# Mutating a minibinder against YgiN

Near the C-terminal end of YgiN, a quinol monooxygenase from Rubritalea, lies a mostly helical stretch of surface. A proline, a threonine and several alanines make up its middle, with a glutamine toward one end and an aspartate toward the other. This is the site for our 90-residue minibinder.

Target sequence: MHVVATIIAKPESIDLVESELKKFIAPTLKEEGCIAYDLHRDNNNPATFVFYEEWSSKDLLDKHLQSPHLTAGLAAMDGHLESVVVLELTKY

Starting binder: QNSPPKVDNKEPLGQTEMLIQLISNNLENPEIEGTLEQLRTLHAGARRLLRLVQRDYDTGEPRVIRIMRDLRRNIRILKRRIDEAERAMQ

A model of the two together, with the target as the first chain:
């Protein structure tokens, strides 16, 4: 299954959010069921970050969403985000 | 410049409640064990959230009272787990 997560940082917090999101990459790639986990920044809006993700199952995605490294990063970024939108997608 | 951020999302307290629940679920799930560094980050984050809630909200309001109670509980459990993990390293 595919996931697109869009994270928009507050203008004063762009560097903090970028740093925290980058910390997700290595531990997430080691998780069971992680097939792809790619972080991008919108070249026209430096506060906007996008993860392109692929997971082997919904159950393993759900374990990722409760993982200590994800939860720790969300705790560090709390109060620094404008929005987070997560789309769980079926590829045609 | 001291302008506030331009924000369309007006649910910061709802985001705090969601994060409290994620921390609680992590602490209650035996299959998801955090490293000492991750526990320290969670603990610091929970303390920062408690300070922000106390600073920015009416602490007499029932929803805020519940949020502070839940954060204090998470902080206490995180501190205990950090202490246990530090002793195991001795």
């Amino acid at each position: 299954m595919h996931v697109v997560a869009t994270i928009i940082a507050k203008p004063e917090s762009i560097d903090l959010v970028e740093s925290e999101l980058k910390k997700f990459i290595a531990p997430t790639l080691k998780e069971e069921g992680c097939i792809a986990y790619d972080l991008h920044r919108d070249n026209n809006n430096p506060a906007t970050f996008v993860f392109y993700e692929e997971w082997s199952s919904k159950d393993l995605l759900d374990k990722h969403l409760q993982s200590p490294h994800l939860t720790a990063g969300l705790a560090a970024m709390d109060g620094h985000l404008e929005s987070v939108v997560v789309l769980e997608l079926t590829k045609y | 410049q001291n302008s506030p951020p331009k924000v369309d999302n007006k649910e910061p307290l709802g985001q705090t409640e969601m994060l409290i629940q994620l921390i609680s679920n992590n602490l209650e799930n035996p299959e998801i064990e955090g490293t000492l560094e991750q526990l320290r980050t969670l603990h610091a984050g929970a303390r920062r959230l408690l300070r922000l809630v106390q600073r920015d909200y009416d602490t007499g309001e029932p929803r805020v009272i519940r949020i502070m109670r839940d954060l204090r509980r998470n902080i206490r459990i995180l501190k205990r787990r950090i202490d246990e993990a530090e002793r195991a390293m001795q």

Every structure and effect described here comes from computation, not measurement. Each design is made from the best so far, called the working design, and compared with it.

## G34L

G34L is predicted to strengthen binding greatly. With glycine at this loop position, the binder cannot be placed reliably on the target. With leucine it takes up a defined position, and the new side chain rests against the target's Pro68. A proline ring offers a nonpolar face, which leucine can probably cover as glycine cannot. G34L is carried forward.

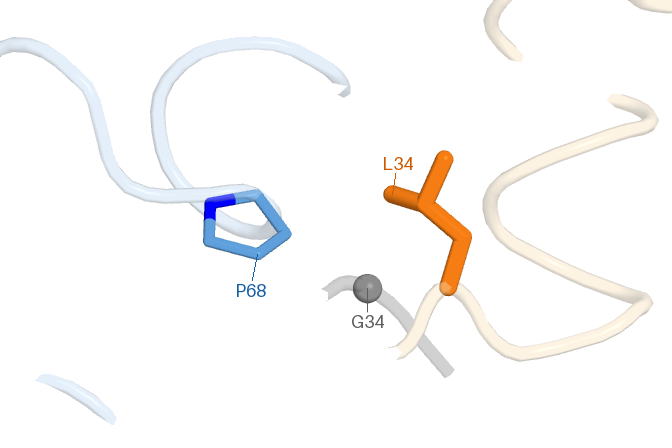
G34L beside the target's Pro68, with the old residue in gray, the new one in orange and the target in blue. Throughout, dashed lines are the polar contacts of just the one model drawn; the text counts only contacts that most of the models share.

## K6R and L42P

K6R with L42P likely makes a looser binder than the working design. In a binder loop, Lys6 only grazes the target's Val85, and arginine finds no lasting partner. In the binder's second helix, Leu42 lies against the target's Thr71 and Ala72, while proline reaches only Ala72. Proline also tends to disrupt helices, making it the likelier cause, though neither mutation is tested alone. Both are dropped.

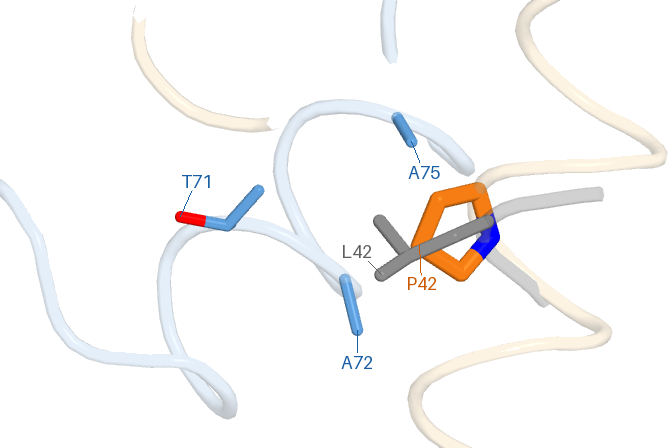
L42P with the target's Thr71, Ala72 and Ala75.

## N26Y and Q38F

Given N26Y and Q38F, the design is expected to bind far less well than the working design. Asn26, in the binder's first helix, hydrogen-bonds to the target's Thr71 and the backbone of Gln66, while the binder's Gln38 leans on Pro68. With both turned aromatic, no reliable arrangement emerges. The rings may be too bulky for these spots, and the pair is set aside.

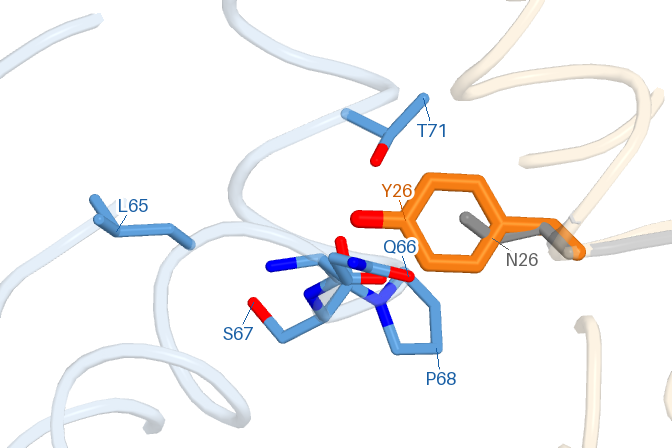
N26Y, laid onto the earlier pose, with the target's Gln66, Pro68 and Thr71.

## G45R

If G45R goes ahead, the working design is predicted to remain much the better binder. Gly45, in the binder's second helix, just brushes the target's Ala75, and with arginine the complex loses its well-defined placement. The helix probably passes too close to the target to admit a long, charged side chain. Glycine stays.

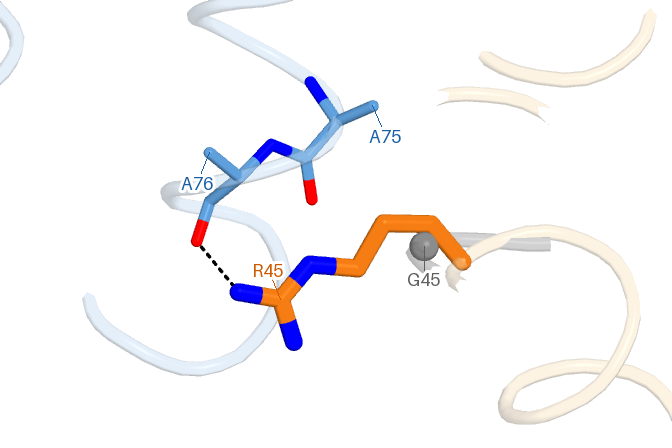
G45R with the target's Ala75 and Ala76.

## Q38F

Once Q38F alone is in the sequence, predicted affinity is far lower. Glutamine and phenylalanine both sit against the target's Pro68 from this second-helix position, so the contacts do not explain the drop. The mutation is rejected, and since it is costly by itself, N26Y cannot be judged from the earlier pair.

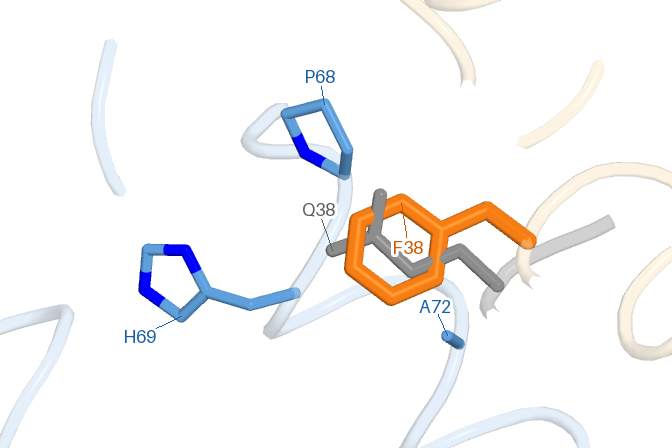
Q38F with the target's Pro68, His69 and Ala72.

## L52R

L52R greatly strengthens modelled binding. Leu52, farther along the binder's second helix, has no lasting contact, whereas arginine forms a salt bridge with the target's Asp78. The binder also shifts: its Arg48 gives up a hydrogen bond to the Asp78 backbone, and its Leu49 leaves that residue. A positive charge seems to suit the aspartate well enough to outweigh those losses. L52R joins the working design.

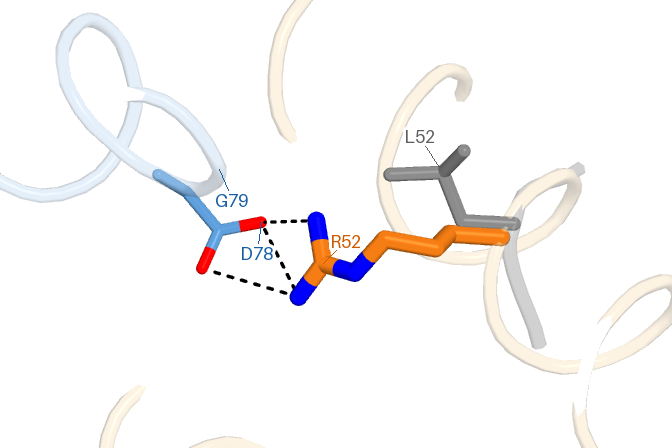
L52R with the target's Asp78 and Gly79.

## N25H and R48Y

N25H with R48Y likely makes a much looser binder. The binder's Asn25 hydrogen-bonds to the target's Gln66, which histidine merely rests against. The binder's Arg48 now hydrogen-bonds to the backbone of the target's Ala75 and Ala76, but tyrosine only skims Asp78. The binder shifts and gains some packing elsewhere, apparently too little to replace the lost bonds. Neither mutation is kept.

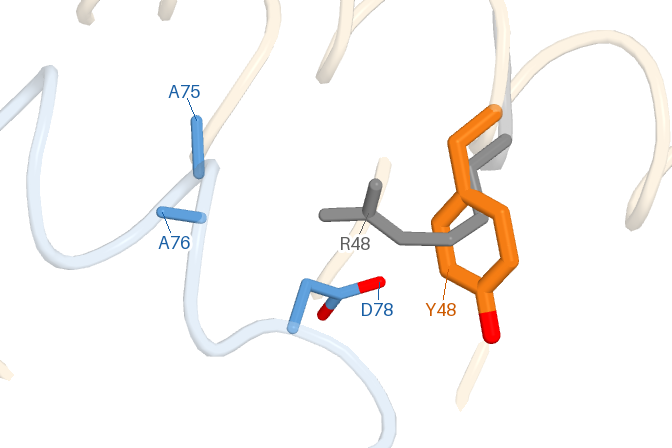
R48Y with the target's Ala75, Ala76 and Asp78.

## Q21W

Given Q21W, the design is expected to bind about as well as the working design. Gln21, in the binder's first helix, has no regular partner, while tryptophan reaches the target's Gln66. An added contact need not bring a gain, perhaps here because a polar side chain gives the ring little to bury. The working design is unchanged.

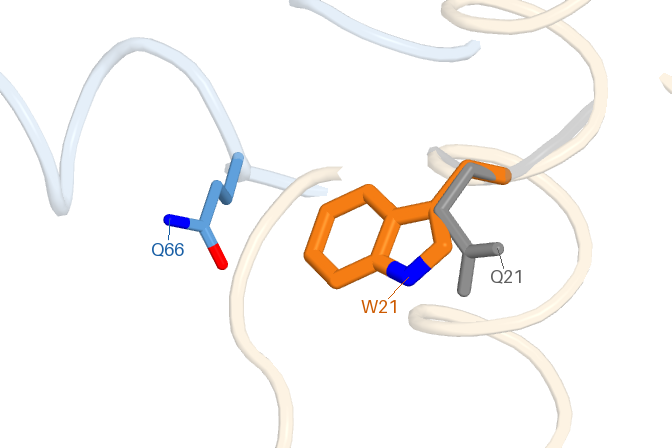
Q21W with the target's Gln66.

## R48Y

If R48Y goes ahead alone, the working design is predicted to bind far better than the variant. The hydrogen bonds to the target's Ala75 and Ala76 backbone again give way to a glancing touch on Asp78. The binder's Pro5 and Val7 pick up the target's Val86 and Val84, and its Leu22 replaces Asn26 in packing against Thr71. Arginine is well suited to bonding with backbone carbonyls at the end of a helix, a role tyrosine apparently cannot fill. Arg48 stays.

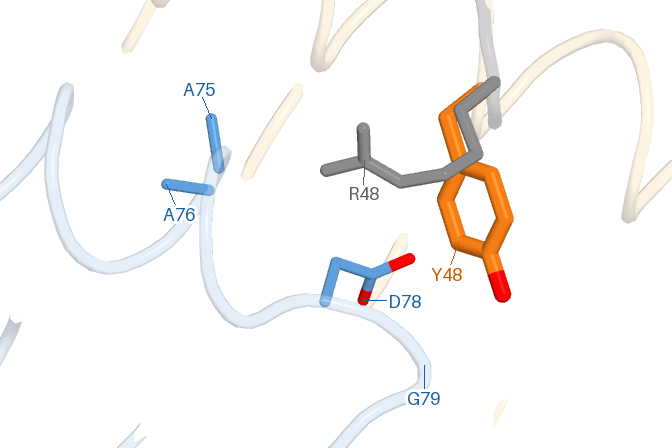
R48Y with the target's Ala75, Ala76, Asp78 and Gly79.

## Q1F and R48Y

With Q1F and R48Y in the sequence, computed affinity is far lower. The binder's Gln1 hardly meets the target's Val86, but in a shifted pose phenylalanine nestles among target residues including Leu21, Phe24 and Phe51, its backbone bonding to Tyr37 and Glu53. The binder's Tyr48 trades arginine's bonds for packing on the target's Ala76 and hydrogen bonds to His80 and the Asp78 backbone. All this seemingly fails to offset R48Y, and both mutations are discarded.

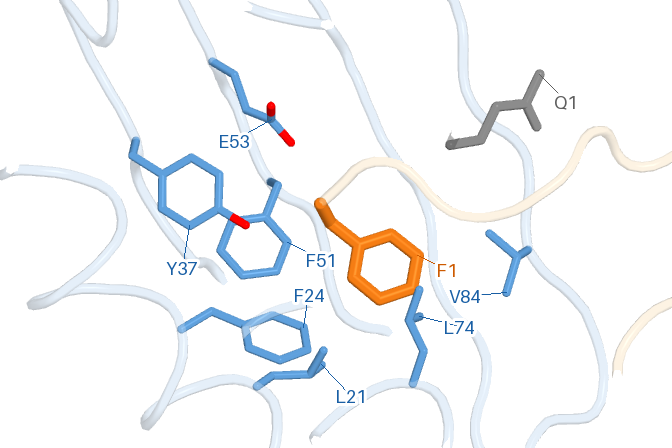
Q1F, with the old binder laid onto the new pose, among the target's Leu21, Phe24, Tyr37, Phe51 and Glu53.

## Q38F with Arg52 in place

Q38F, now on the design carrying L52R, is predicted to weaken binding sharply. Where glutamine meets the target's Pro68, the ring lies against His69 and Ala72. The binder shifts, its Asn26 packing against Pro68 instead of Thr71 and its Leu22 meeting Thr71. Phenylalanine fares badly whether or not it touches Pro68, suggesting that the position prefers something slimmer or more polar. Gln38 stays.

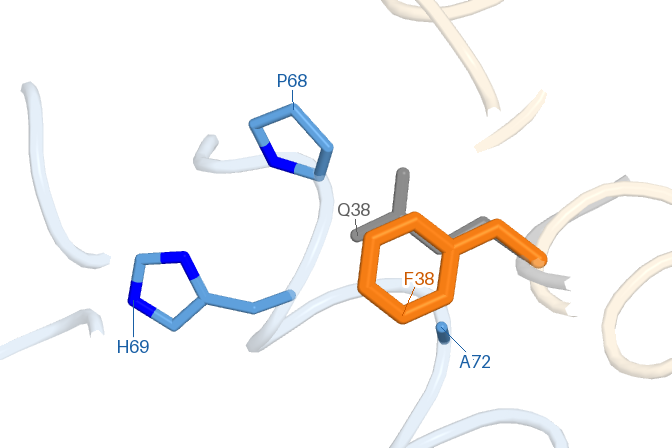
Q38F with the target's Pro68, His69 and Ala72.

## Q1N and N2Q

Q1N with N2Q likely makes the binder neither tighter nor looser. At the binder's N-terminus, Gln1 faintly touches the target's Val86, and Asn2 its Asp62 and Leu65. Neither replacement holds a contact, so those touches probably matter little. The swap is not kept.

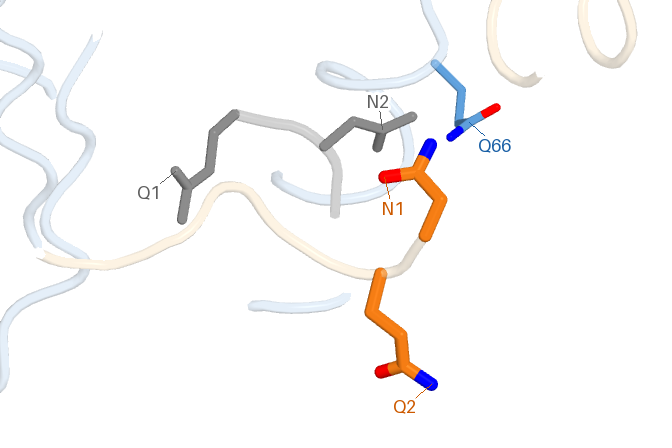
Q1N and N2Q, with the old binder laid onto the new pose, and the target's Gln66.

## E37D and R52M

Given E37D and R52M, the design is expected to fall short of the working design in binding. Binder position 37 has no lasting contact with either acid. Methionine at 52 is long but uncharged, and the salt bridge to the target's Asp78 disappears, as does the packing of the binder's Asn26 on Thr71. The lost charge is the likelier cause, in line with L52R. Both mutations are dropped.

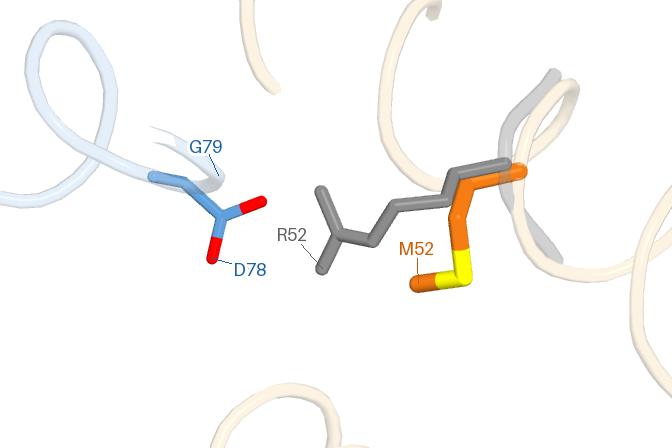
R52M with the target's Asp78 and Gly79.

## Q21W and L42M

If Q21W and L42M go ahead, the working design is predicted to be outperformed as a binder. Tryptophan again reaches the target's Gln66. Methionine keeps leucine's contacts with the target's Thr71 and Ala72 and adds Pro68, while the binder's Leu22 gains packing on Thr71 and its Asn26 on Pro68. Since Q21W alone changes little, the gain plausibly comes from flexible methionine fitting this surface, by itself or together with tryptophan. Both are carried forward.

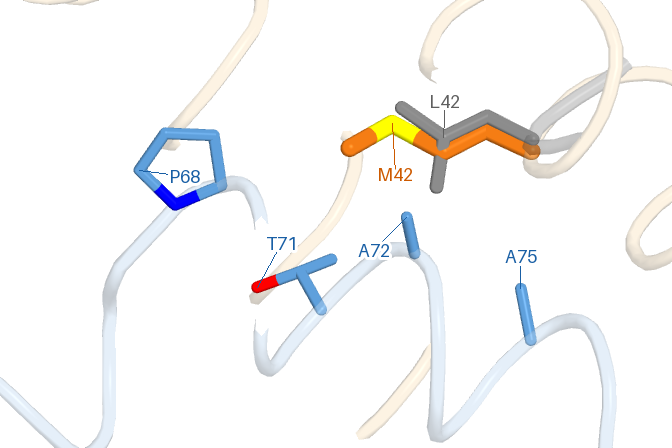
L42M with the target's Pro68, Thr71, Ala72 and Ala75.

## L22E

Once L22E is in the sequence, expected affinity is lower. Leu22, in the binder's first helix, fits against the target's Gln66 and Thr71, while glutamate only grazes Leu65, Thr71 and Leu74. A charge is probably unwelcome among these neutral side chains, and new packing of the binder's Leu49 on the target's Asp78 does not compensate. Leucine stays.

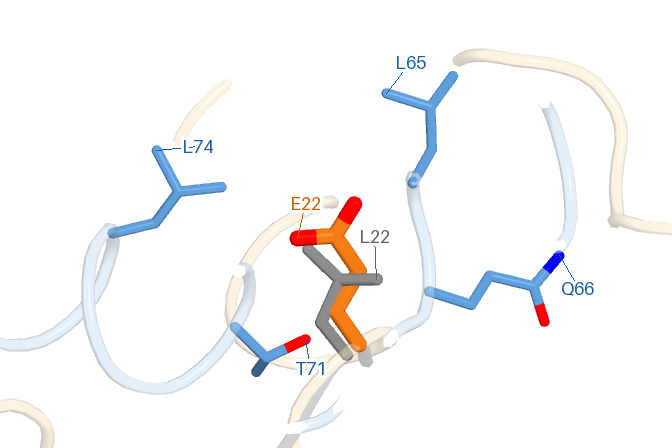
L22E with the target's Leu65, Gln66, Thr71 and Leu74.

## L19V and L22A

L19V and L22A together greatly weaken predicted binding. The binder's Leu19 spans the target's Leu74, Ala75 and Asp78, but valine reaches only Ala75. Alanine at 22 keeps Thr71 and loses Gln66. Although the binder's Leu49 again meets Asp78, the shorter side chains probably leave the first helix underpacked. Their separate shares are unknown, and neither is kept.

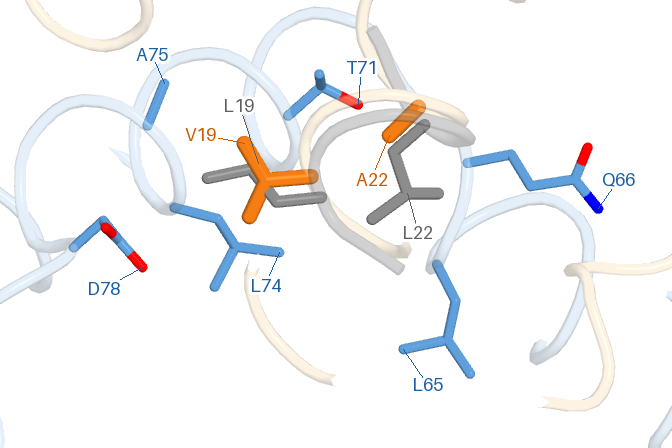
L19V and L22A with the target's Gln66, Thr71, Leu74, Ala75 and Asp78.

## T41F

T41F likely makes a far looser binder. From the binder's second helix, threonine and phenylalanine both lie on the target's Ala72 and Ala76, so the contacts offer no explanation, though crowding by the ring is possible. Threonine stays.

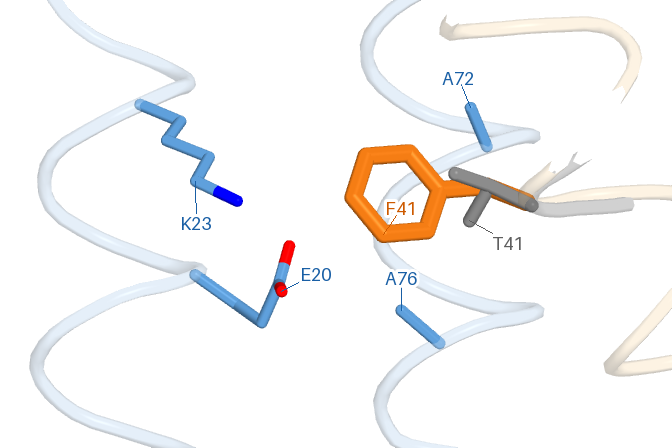
T41F with the target's Glu20, Lys23, Ala72 and Ala76.

## Q21W, G34L, L42M and L52R together

The best design overall carries these four mutations. It has a confidently modelled interface and is predicted to bind far better than the start.

Final binder: QNSPPKVDNKEPLGQTEMLIWLISNNLENPEIELTLEQLRTMHAGARRLLRRVQRDYDTGEPRVIRIMRDLRRNIRILKRRIDEAERAMQ

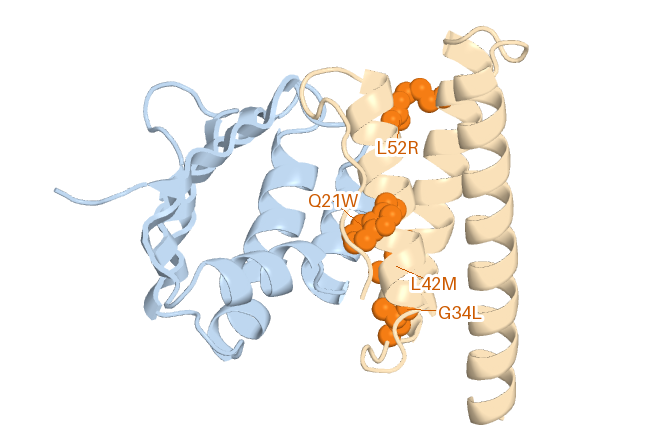
The final complex, with the target in pale blue, the binder in pale orange and side chains that differ from the start as orange spheres.

## What this surface wants from a binder

The predictions favor medium-sized nonpolar side chains across the site: binder Leu34 on the target's Pro68, Met42 over Pro68, Thr71 and Ala72, and leucines at 19 and 22 along the first helix. Around them, they favor matched polar partners. The binder's Asn25 and Asn26 bond to the target's Gln66, with Asn26 also holding Thr71. Arginine at binder position 48 engages the backbone of the target's Ala75 and Ala76, and arginine at 52 pairs with Asp78.

The predictions disfavor phenylalanine at binder positions 38 and 41, arginine in place of Gly45, tyrosine at 48 and glutamate at 22. Designs that put proline at 42, shorten both 19 and 22, or remove the charge at 52 also fare worse, though those changes come in pairs. Overall, they favor keeping small or slim side chains where the second helix crosses the target's alanines, and keeping the arginines' bonds even when a bulkier residue offers new contacts.